The antibody Fv described here covers a mixed surface on UPF0212 protein MMP1509 from Methanococcus maripaludis: a loop and strand that mingle acidic and hydrophobic side chains, one face of a helix, and a lysine and phenylalanine on another strand.

Target sequence: MGNYHVTLQASYIAKNVEDVEDAIGVAISQIGKLLNKGSLDYVDIDVGLTICPKCGEPIDCVLVVAKTAIVGILLSMKVFNAESPEHAVRIAKSSIGRALKDIPLEDVDVVEI

Starting design: VH: QVQLQESGPGLVKPSETLSLTCTVSGFSISGHWWHWVRQAPGKGLEWLGVIGSEGYTYYNTPFTSRLTISVDTSKNQFSLKLSSVTAADTAVYYCARNGTSGLGHWGQGTLVTVSS VL: EIVLTQSPDFQSVTPKEKVTITCRASQSVSYNLHWYQQKPDQSPKLLIKHALVLESGIPSRFSGSGSGTDFTLTINSLEAEDAATYYCQQTYNDPRTFGQGTKLEIK

A model of the two together, with the target as the first chain:
């Protein structure tokens, strides 16, 4: 039994956005609404990072093309009294996935706390 | 809808323990995280700590030896105790509800003066 | 701990003008930077969340921008009721910290 900080990443499609900041704002706002509707207001939201293919530096996980964007959103929560790190991930995926429905999720990180 | 209200003595003597309670109405305290923040007169906001699910707490570093935050789910309340107070602990104390995006629900605040 | 430094500390402003307040973090906080308004004898009120997102019920003259270490709160056409102290807050790392505040007064 242990306590874990689990981080997942969601792939959000934002439509009718003008630029990176607009895309990020829309993604955060819409995911936040879904989490609140699902009574998950304790889940932390952040913007994911990706690696720039030209310079190798971390950049925001956002691509905008023709006013449509894909945005990588980090979602994290604390999971208490889990049997294992893998069990903590399953709990987080089940809880957050239920609220987000059709939005794809993957696990990114699990840290014992 | 969600309402938070701080209560407790407005005057505390130096070296004694400051004790406050936040009463939550319109929302269940269980399964959520709850913050204490304070503001000295004419100064900025200072985060004190948070309590959440199953009684887990996180305290701001200067307060780890003096601060205790506790929860009473039967009364829908959480509380703050700050021991060994000095004049520097004079402030308005706020309780607030945790959110995914900052603190959207705050109590009205209560002034606590530390004086002889 | 992450230090947030706001600029300016104080600004006297004329109604209908554009006002810009900045917040700089001592290290990256990504988008986990929030803005609050506090009027005298009131609790803080959340204005902007995650640097960019306007809180429900807040007038559209308020906006936020930035990420990482440099953030801006903008009031596009100042109203008299906007005279208040404004705080930024980071929630990227514990301890959560606030900027020192920016006081806006009406000329």
């Amino acid at each position: 039994m242990g306590n874990y900080h689990v981080t997942l990443q969601a792939s959000y499609i934002a439509k009718n956005v003008e630029d990176v900041e607009d895309a990020i704002g829309v993604a955060i706002s819409q995911i936040g609404k879904l989490l609140n509707k699902g009574s998950l207001d304790y889940v932390d939201i952040d913007v994911g990072l990706t690696i720039c293919p030209k310079c190798g530096e971390p950049i925001d996980c956002v691509l905008v093309v023709a006013k449509t964007a894909i945005v990588g959103i980090l979602l994290s929560m604390k999971v208490f009294n889990a049997e294992s790190p893998e069990h903590a991930v399953r709990i987080a995926k089940s809880s957050i996935g239920r609220a987000l429905k059709d939005i794809p999720l993957e696990d990114v990180d699990v840290v014992e706390i | 809808q969600v309402q938070l209200q701080e209560s407790g003595p407005g005057l505390v003597k130096p070296s004694e323990t400051l004790s406050l309670t936040c009463t939550v109405s319109g929302f269940s305290i269980s399964g959520h995280w709850w913050h204490w923040v304070r503001q000295a007169p004419g100064k900025g906001l200072e985060w004190l700590g948070v309590i959440g699910s199953e009684g887990y707490t996180y305290y701001n570093t200067p307060f780890t030896s003096r601060l205790t935050i506790s929860v009473d789910t039967s009364k829908n309340q959480f509380s703050l105790k700050l021991s060994s107070v000095t004049a520097a602990d004079t402030a308005v104390y706020y309780c607030a509800r945790n959110g995914t995006s900052g603190l959207g629900h705050w109590g009205q605040g209560t002034l606590v003066t530390v004086s002889s | 701990e992450i230090v947030l430094t706001q600029s300016p500390d104080f600004q006297s402003v004329t109604p209908k003008e554009k006002v810009t307040i900045t917040c700089r973090a001592s290290q990256s906080v990504s988008y986990n930077l929030h803005w609050y308004q506090q009027k005298p004898d009131q609790s803080p009120k959340l204005l902007i969340k995650h640097a960019l997102v306007l809180e429900s019920g807040i007038p559209s003259r308020f906006s936020g921008s930035g990420s990482g270490t440099d953030f801006t709160l903008t009031i596009n056409s100042l109203e008299a009721e906007d005279a208040a102290t404004y705080y930024c807050q980071q929630t990227y790392n514990d301890p959560r910290t606030f900027g020192q505040g920016t006081k806006l007064e009406i000329k």

Binder residues are marked HC (heavy chain) or LC (light chain), and unmarked residues belong to the target. Numbering runs sequentially along each chain. All structures and binding outcomes are computed rather than measured. Each mutant is compared with the parent, the best design at that point.

Q: What does LC V53->I do to target engagement?

A: Engagement is predicted not to change. This CDR-L2 valine rests against G25, I28 and S29 on the target helix, and isoleucine reaches the same residues. Its extra carbon seems to be tolerated without adding anything useful, so the parent keeps valine.

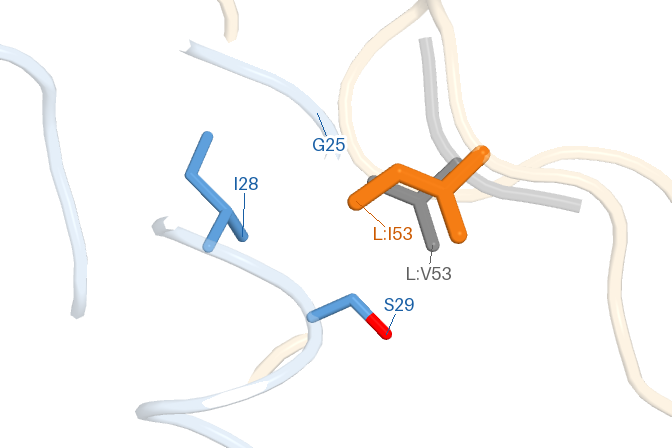
LC V53->I beside target G25, I28 and S29, with the old side chain gray, the new one orange and target residues blue. Throughout, dashed lines are the polar contacts of just the one model drawn; some don't hold up in repeat predictions, and the text doesn't count them.

Q: Before HC T100->N/S101->N goes on the order sheet, does it hurt binding?

A: No, it is predicted to help. In CDR-H3, HC T100 makes a main-chain hydrogen bond with D41 and touches D41, V43 and I45. Asparagine keeps that bond and adds others to the backbone of L40, D41 and V43. HC S101 has no stable contact, whereas HC N101 lies against D44 and bonds to the I45 backbone.

Amides both donate and accept hydrogen bonds, which plausibly suits this accessible stretch of main chain. Neither mutation can be credited alone, and both enter the parent.

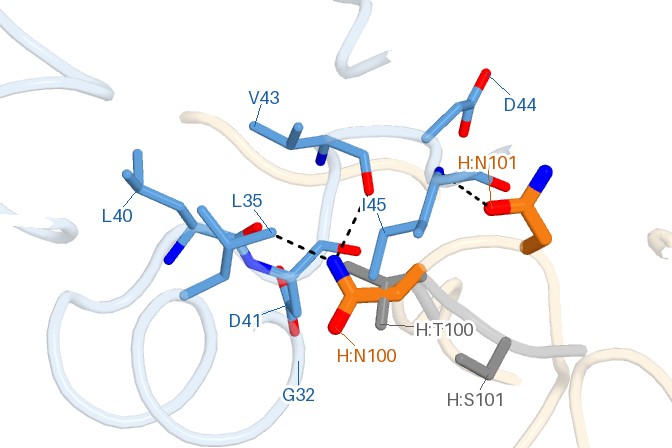
HC T100->N/S101->N with target L40, D41, V43, D44 and I45.

Q: What's the binding outcome of HC E54->D/G99->E?

A: No meaningful shift is predicted. HC E54 in CDR-H2 leans on F80, which the shorter aspartate hardly reaches. HC position 99 in CDR-H3 only grazes D41 with either residue, and nearby HC N101 loses its contacts with D44 and I45. The parent stays as it is.

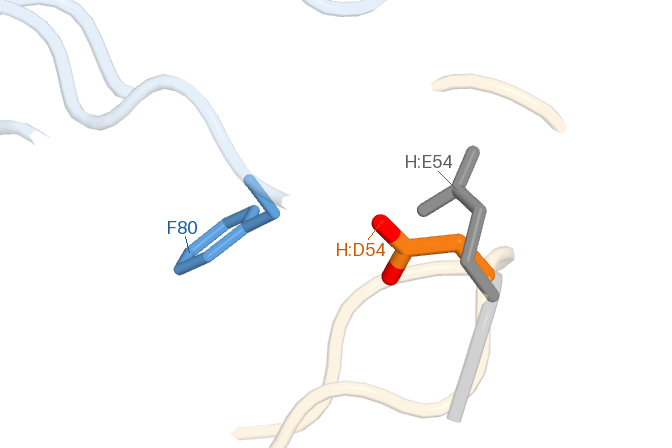
HC E54->D near target F80, with the old binder laid onto the new pose.

Q: Is HC N98->I/N100->Y likely to be harmful to binding?

A: Yes, it is predicted to be very harmful. HC N98 brushes D41 and Y42, while isoleucine finds no steady partner. HC Y100 spreads onto G32 and L35 but gives up the bonds to the V43 backbone and between its own main chain and D41. Other heavy-chain loops lose contacts with K78, F80 and N3.

The bulky ring may shift how the heavy chain sits, although either CDR-H3 mutation could be responsible. Both are dropped.

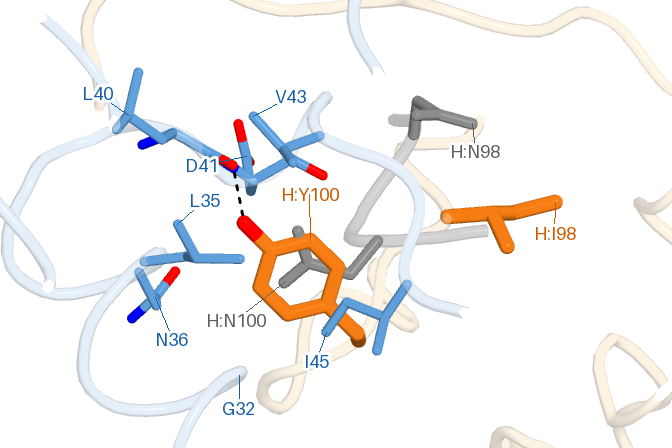
HC N98->I/N100->Y with target G32, L35, N36, L40, D41, V43 and I45.

Q: Suppose someone swaps in HC W33->D/LC Y92->N. Is that an upgrade?

A: No, the prediction is more of a wash. In CDR-H1, aspartate trades the tryptophan's packing against K78 and F80 for a salt bridge to K78, perhaps an even exchange. LC position 92 in CDR-L3 stays at the fringe of D46. Neither mutation is kept.

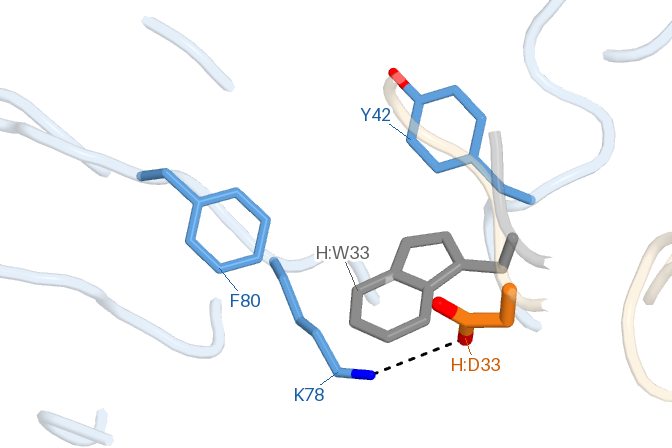
HC W33->D among target Y42, K78 and F80.

Q: What consequence does LC H50->L have for engagement?

A: Probably none, according to the model. Histidine and leucine both sit against I28 and I45 from this CDR-L2 position, suggesting that either can cover these hydrophobic side chains. Histidine remains.

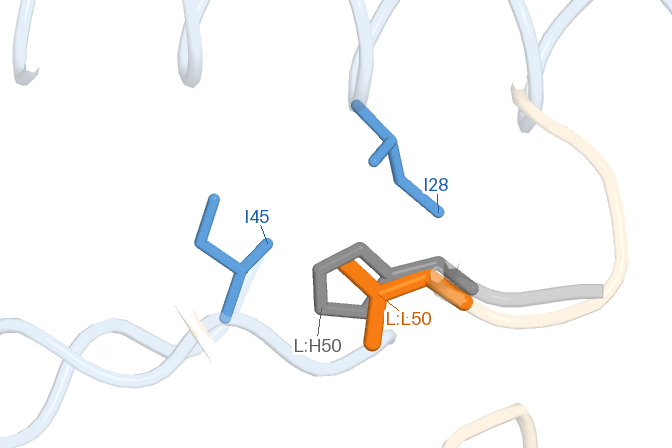
LC H50->L beside target I28 and I45.

Q: Before HC W33->Y is ordered, does it hurt binding?

A: No, it actually helps predicted binding. Tryptophan lies against K78 and F80, whereas tyrosine settles against Y42 in the target loop. HC Y56 picks up K78 and loses its hydrogen bond to N3. The smaller ring may fit better beside Y42 while CDR-H2 covers the lysine. This mutant becomes the parent.

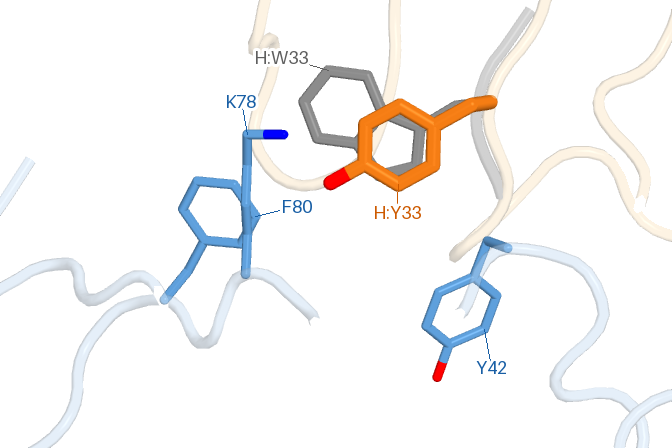
HC W33->Y among target Y42, K78 and F80.

Q: How does binding come out with HC S53->A?

A: A reduction is predicted. This CDR-H2 serine touches F80, and alanine makes no lasting target contact. The hydroxyl may provide the reach or help shape the loop, though no hydrogen bond to the target accounts for the loss. Serine is retained.

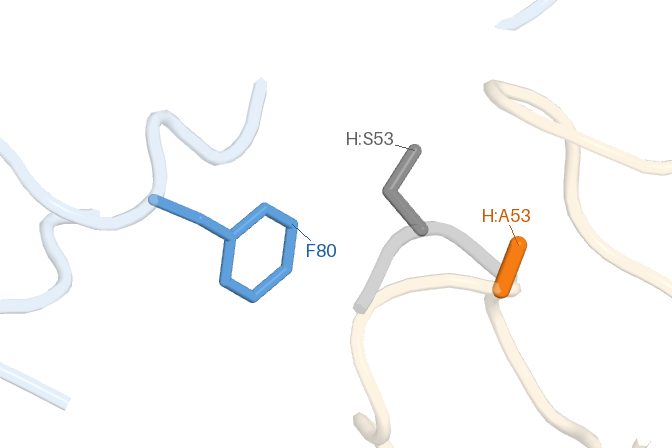
HC S53->A near target F80.

Q: Is HC N98->Q likely to do harm?

A: No, it is expected to be neutral. Both amides merely skim D41 and Y42, with glutamine also approaching D44. Some contacts elsewhere disappear, including that of HC Y33 with Y42, at no evident cost. The parent is unchanged.

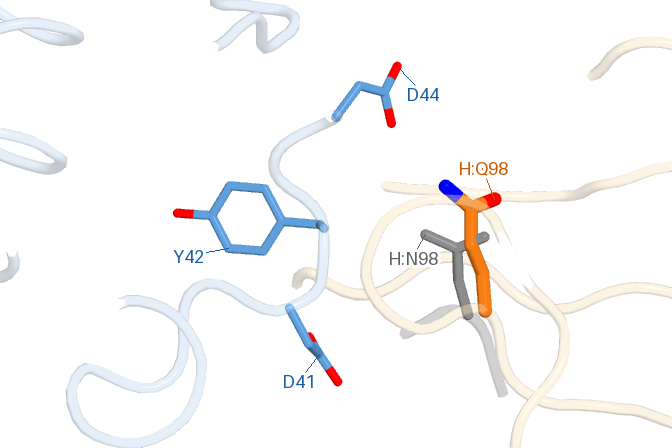
HC N98->Q near target D41, Y42 and D44.

Q: Suppose LC Y31->D goes in. Would that be an upgrade?

A: No, it is a large predicted downgrade. This CDR-L1 tyrosine nestles against I24, V47 and D60 and hydrogen-bonds to D60. The mutant cannot be placed reliably, so its contacts are unknown. A reasonable inference is that aspartate removes hydrophobic packing while bringing negative charge close to D46 and D60. Tyrosine stays.

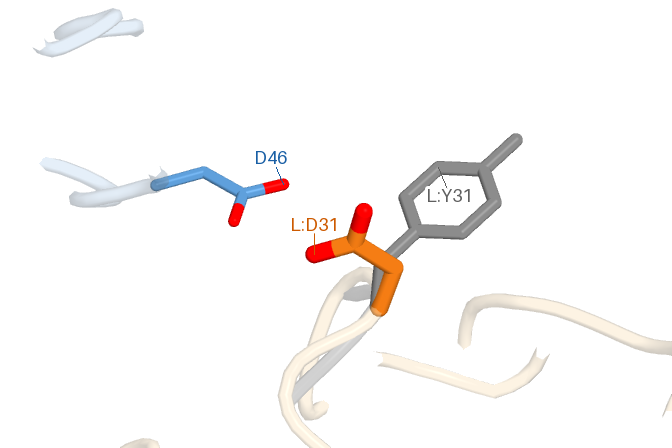
LC Y31->D near target D46, with the old binder laid onto the new pose.

Q: What should HC N100->Q do to engagement?

A: Weaker engagement is predicted. In the current parent, HC N100 bonds to N36 and to the backbone of D41 and V43. Glutamine keeps N36 and the main-chain pairing with D41, but its side chain bonds to the G32 backbone instead of D41 and V43. HC N101 also lets go of D44 and I45. The extra methylene seems to carry the amide past its best partners, and asparagine is kept.

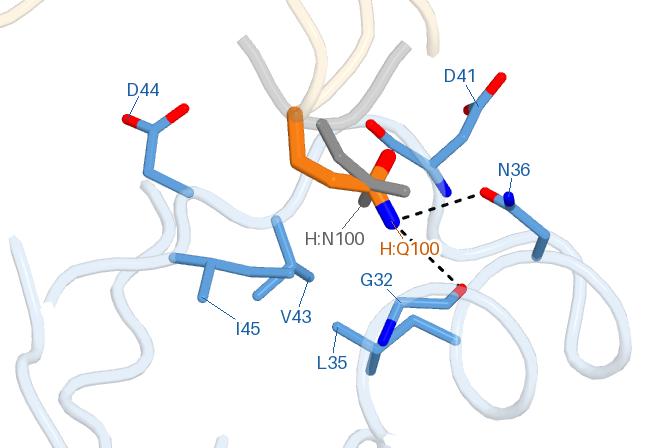
HC N100->Q with target G32, N36, D41, V43, D44 and I45.

Q: Before HC Y33->L/LC S30->R joins an order, does it hurt binding?

A: Yes, modelled binding suffers. Leucine still meets Y42. In CDR-L1, arginine replaces serine's hydrogen bond to D46 with salt bridges to D46 and D60, a bond to the V47 backbone and contact with L49.

These gains look attractive and do not explain the result. The cost could lie in the missing aromatic ring, in confining a long arginine, or in contacts lost elsewhere, such as the HC N101 bond to D44. Neither mutation is carried forward.

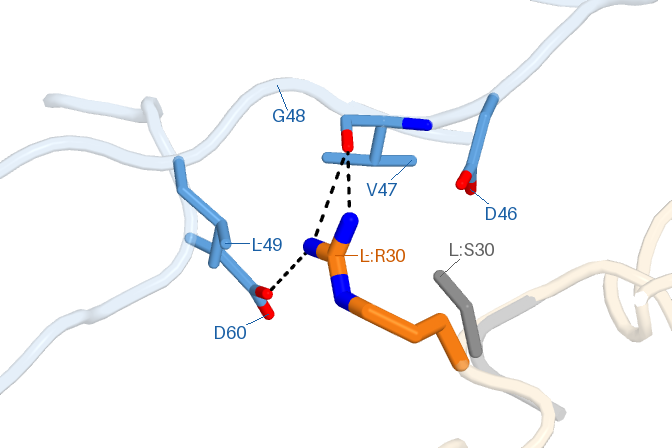
LC S30->R with target D46, V47, G48, L49 and D60.

Q: What's the binding outcome of HC N100->R?

A: The computed outcome is a reduction. Arginine abandons asparagine's bonds to N36, D41 and V43 and lies against D44, making a backbone hydrogen bond but no salt bridge. HC N101 takes over some of the vacated backbone bonds, while HC H32 loses its bond to D41. Fit appears to matter more here than a charge opposite to the target's, and the parent stands.

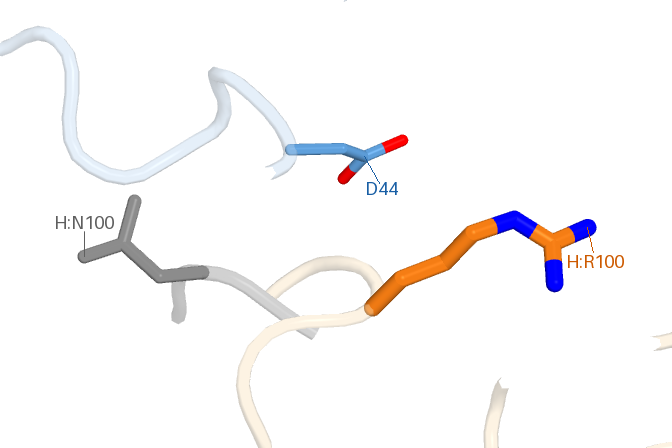
HC N100->R near target D44, with the old binder laid onto the new pose.

Q: Is LC N32->K likely to be harmful?

A: No, it is predicted to be neutral. This CDR-L1 asparagine has only glancing contact with I45 and D46 in the parent. Lysine forms a salt bridge with D44 and rests on D46, but HC N100 loses contacts with D41 and V43. Gain and loss may cancel, and lysine is not adopted.

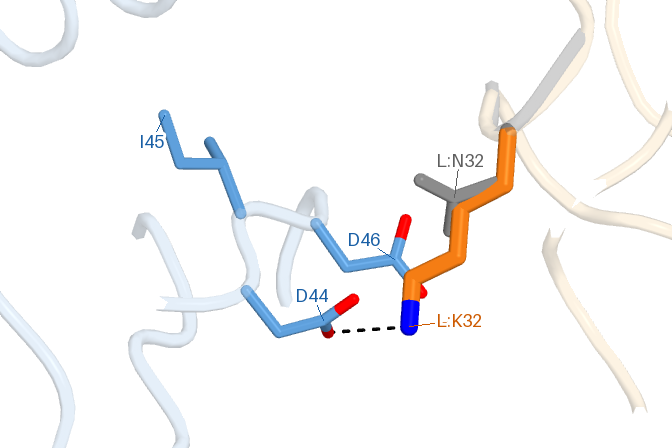
LC N32->K beside target D44, I45 and D46.

Q: Suppose someone swaps in HC G99->E alone. Is that an upgrade?

A: Yes, a predicted upgrade, and it is kept. The contacts do not explain why: glutamate, like glycine, scarcely meets D41, and both HC N101 and LC H50 lose bonds to the I45 backbone. The same mutation gives no gain when paired with HC E54->D, but that mutant also has tryptophan at HC position 33, so the difference cannot be pinned on the aspartate.

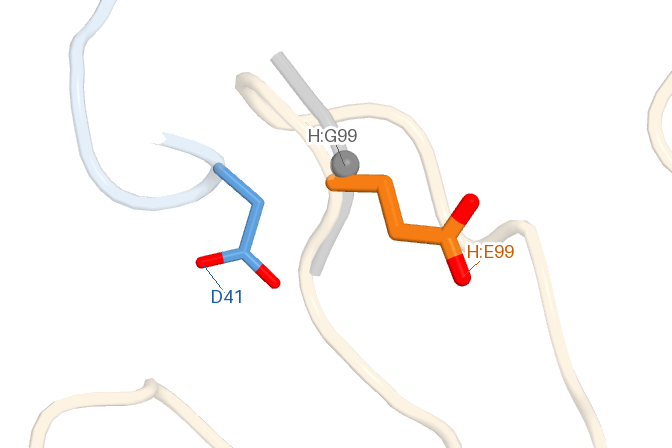
HC G99->E near target D41.

The best design overall carries HC W33->Y/G99->E/T100->N/S101->N with an unchanged light chain. Its interface is confidently modelled, and it is predicted to bind far better than the starting design.

Final design: VH: QVQLQESGPGLVKPSETLSLTCTVSGFSISGHYWHWVRQAPGKGLEWLGVIGSEGYTYYNTPFTSRLTISVDTSKNQFSLKLSSVTAADTAVYYCARNENNGLGHWGQGTLVTVSS VL: EIVLTQSPDFQSVTPKEKVTITCRASQSVSYNLHWYQQKPDQSPKLLIKHALVLESGIPSRFSGSGSGTDFTLTINSLEAEDAATYYCQQTYNDPRTFGQGTKLEIK

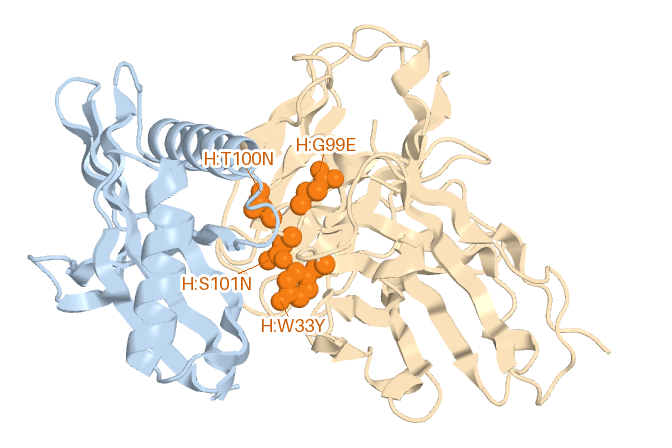
The final complex, with the target pale blue, the binder pale orange and side chains that differ from the start as orange spheres.

The predictions favor a binder that hydrogen-bonds along the target from L40 to D46. A short amide at HC position 100 suits the backbone of L40, D41 and V43. Around it, HC H32 and HC R97 hold D41, HC N101 bonds to D44, and LC S30 and LC N32 meet D46.

On either side, the predictions favor tyrosine: at HC position 33 against Y42, and at LC position 31 against I24, V47 and D60. HC E54 and HC Y56 cover F80, while LC H50, LC L52 and LC V53 cover the helix, where the hydrophobic replacements tried make little difference. Serine is preferred to alanine at HC position 53, and glutamate to glycine at HC position 99.

The modelled results argue against longer or bulkier side chains at HC position 100 and against aspartate at LC position 31. They also caution against adding salt bridges for their own sake, since none of the mutants given one at a mutated position improves predicted binding.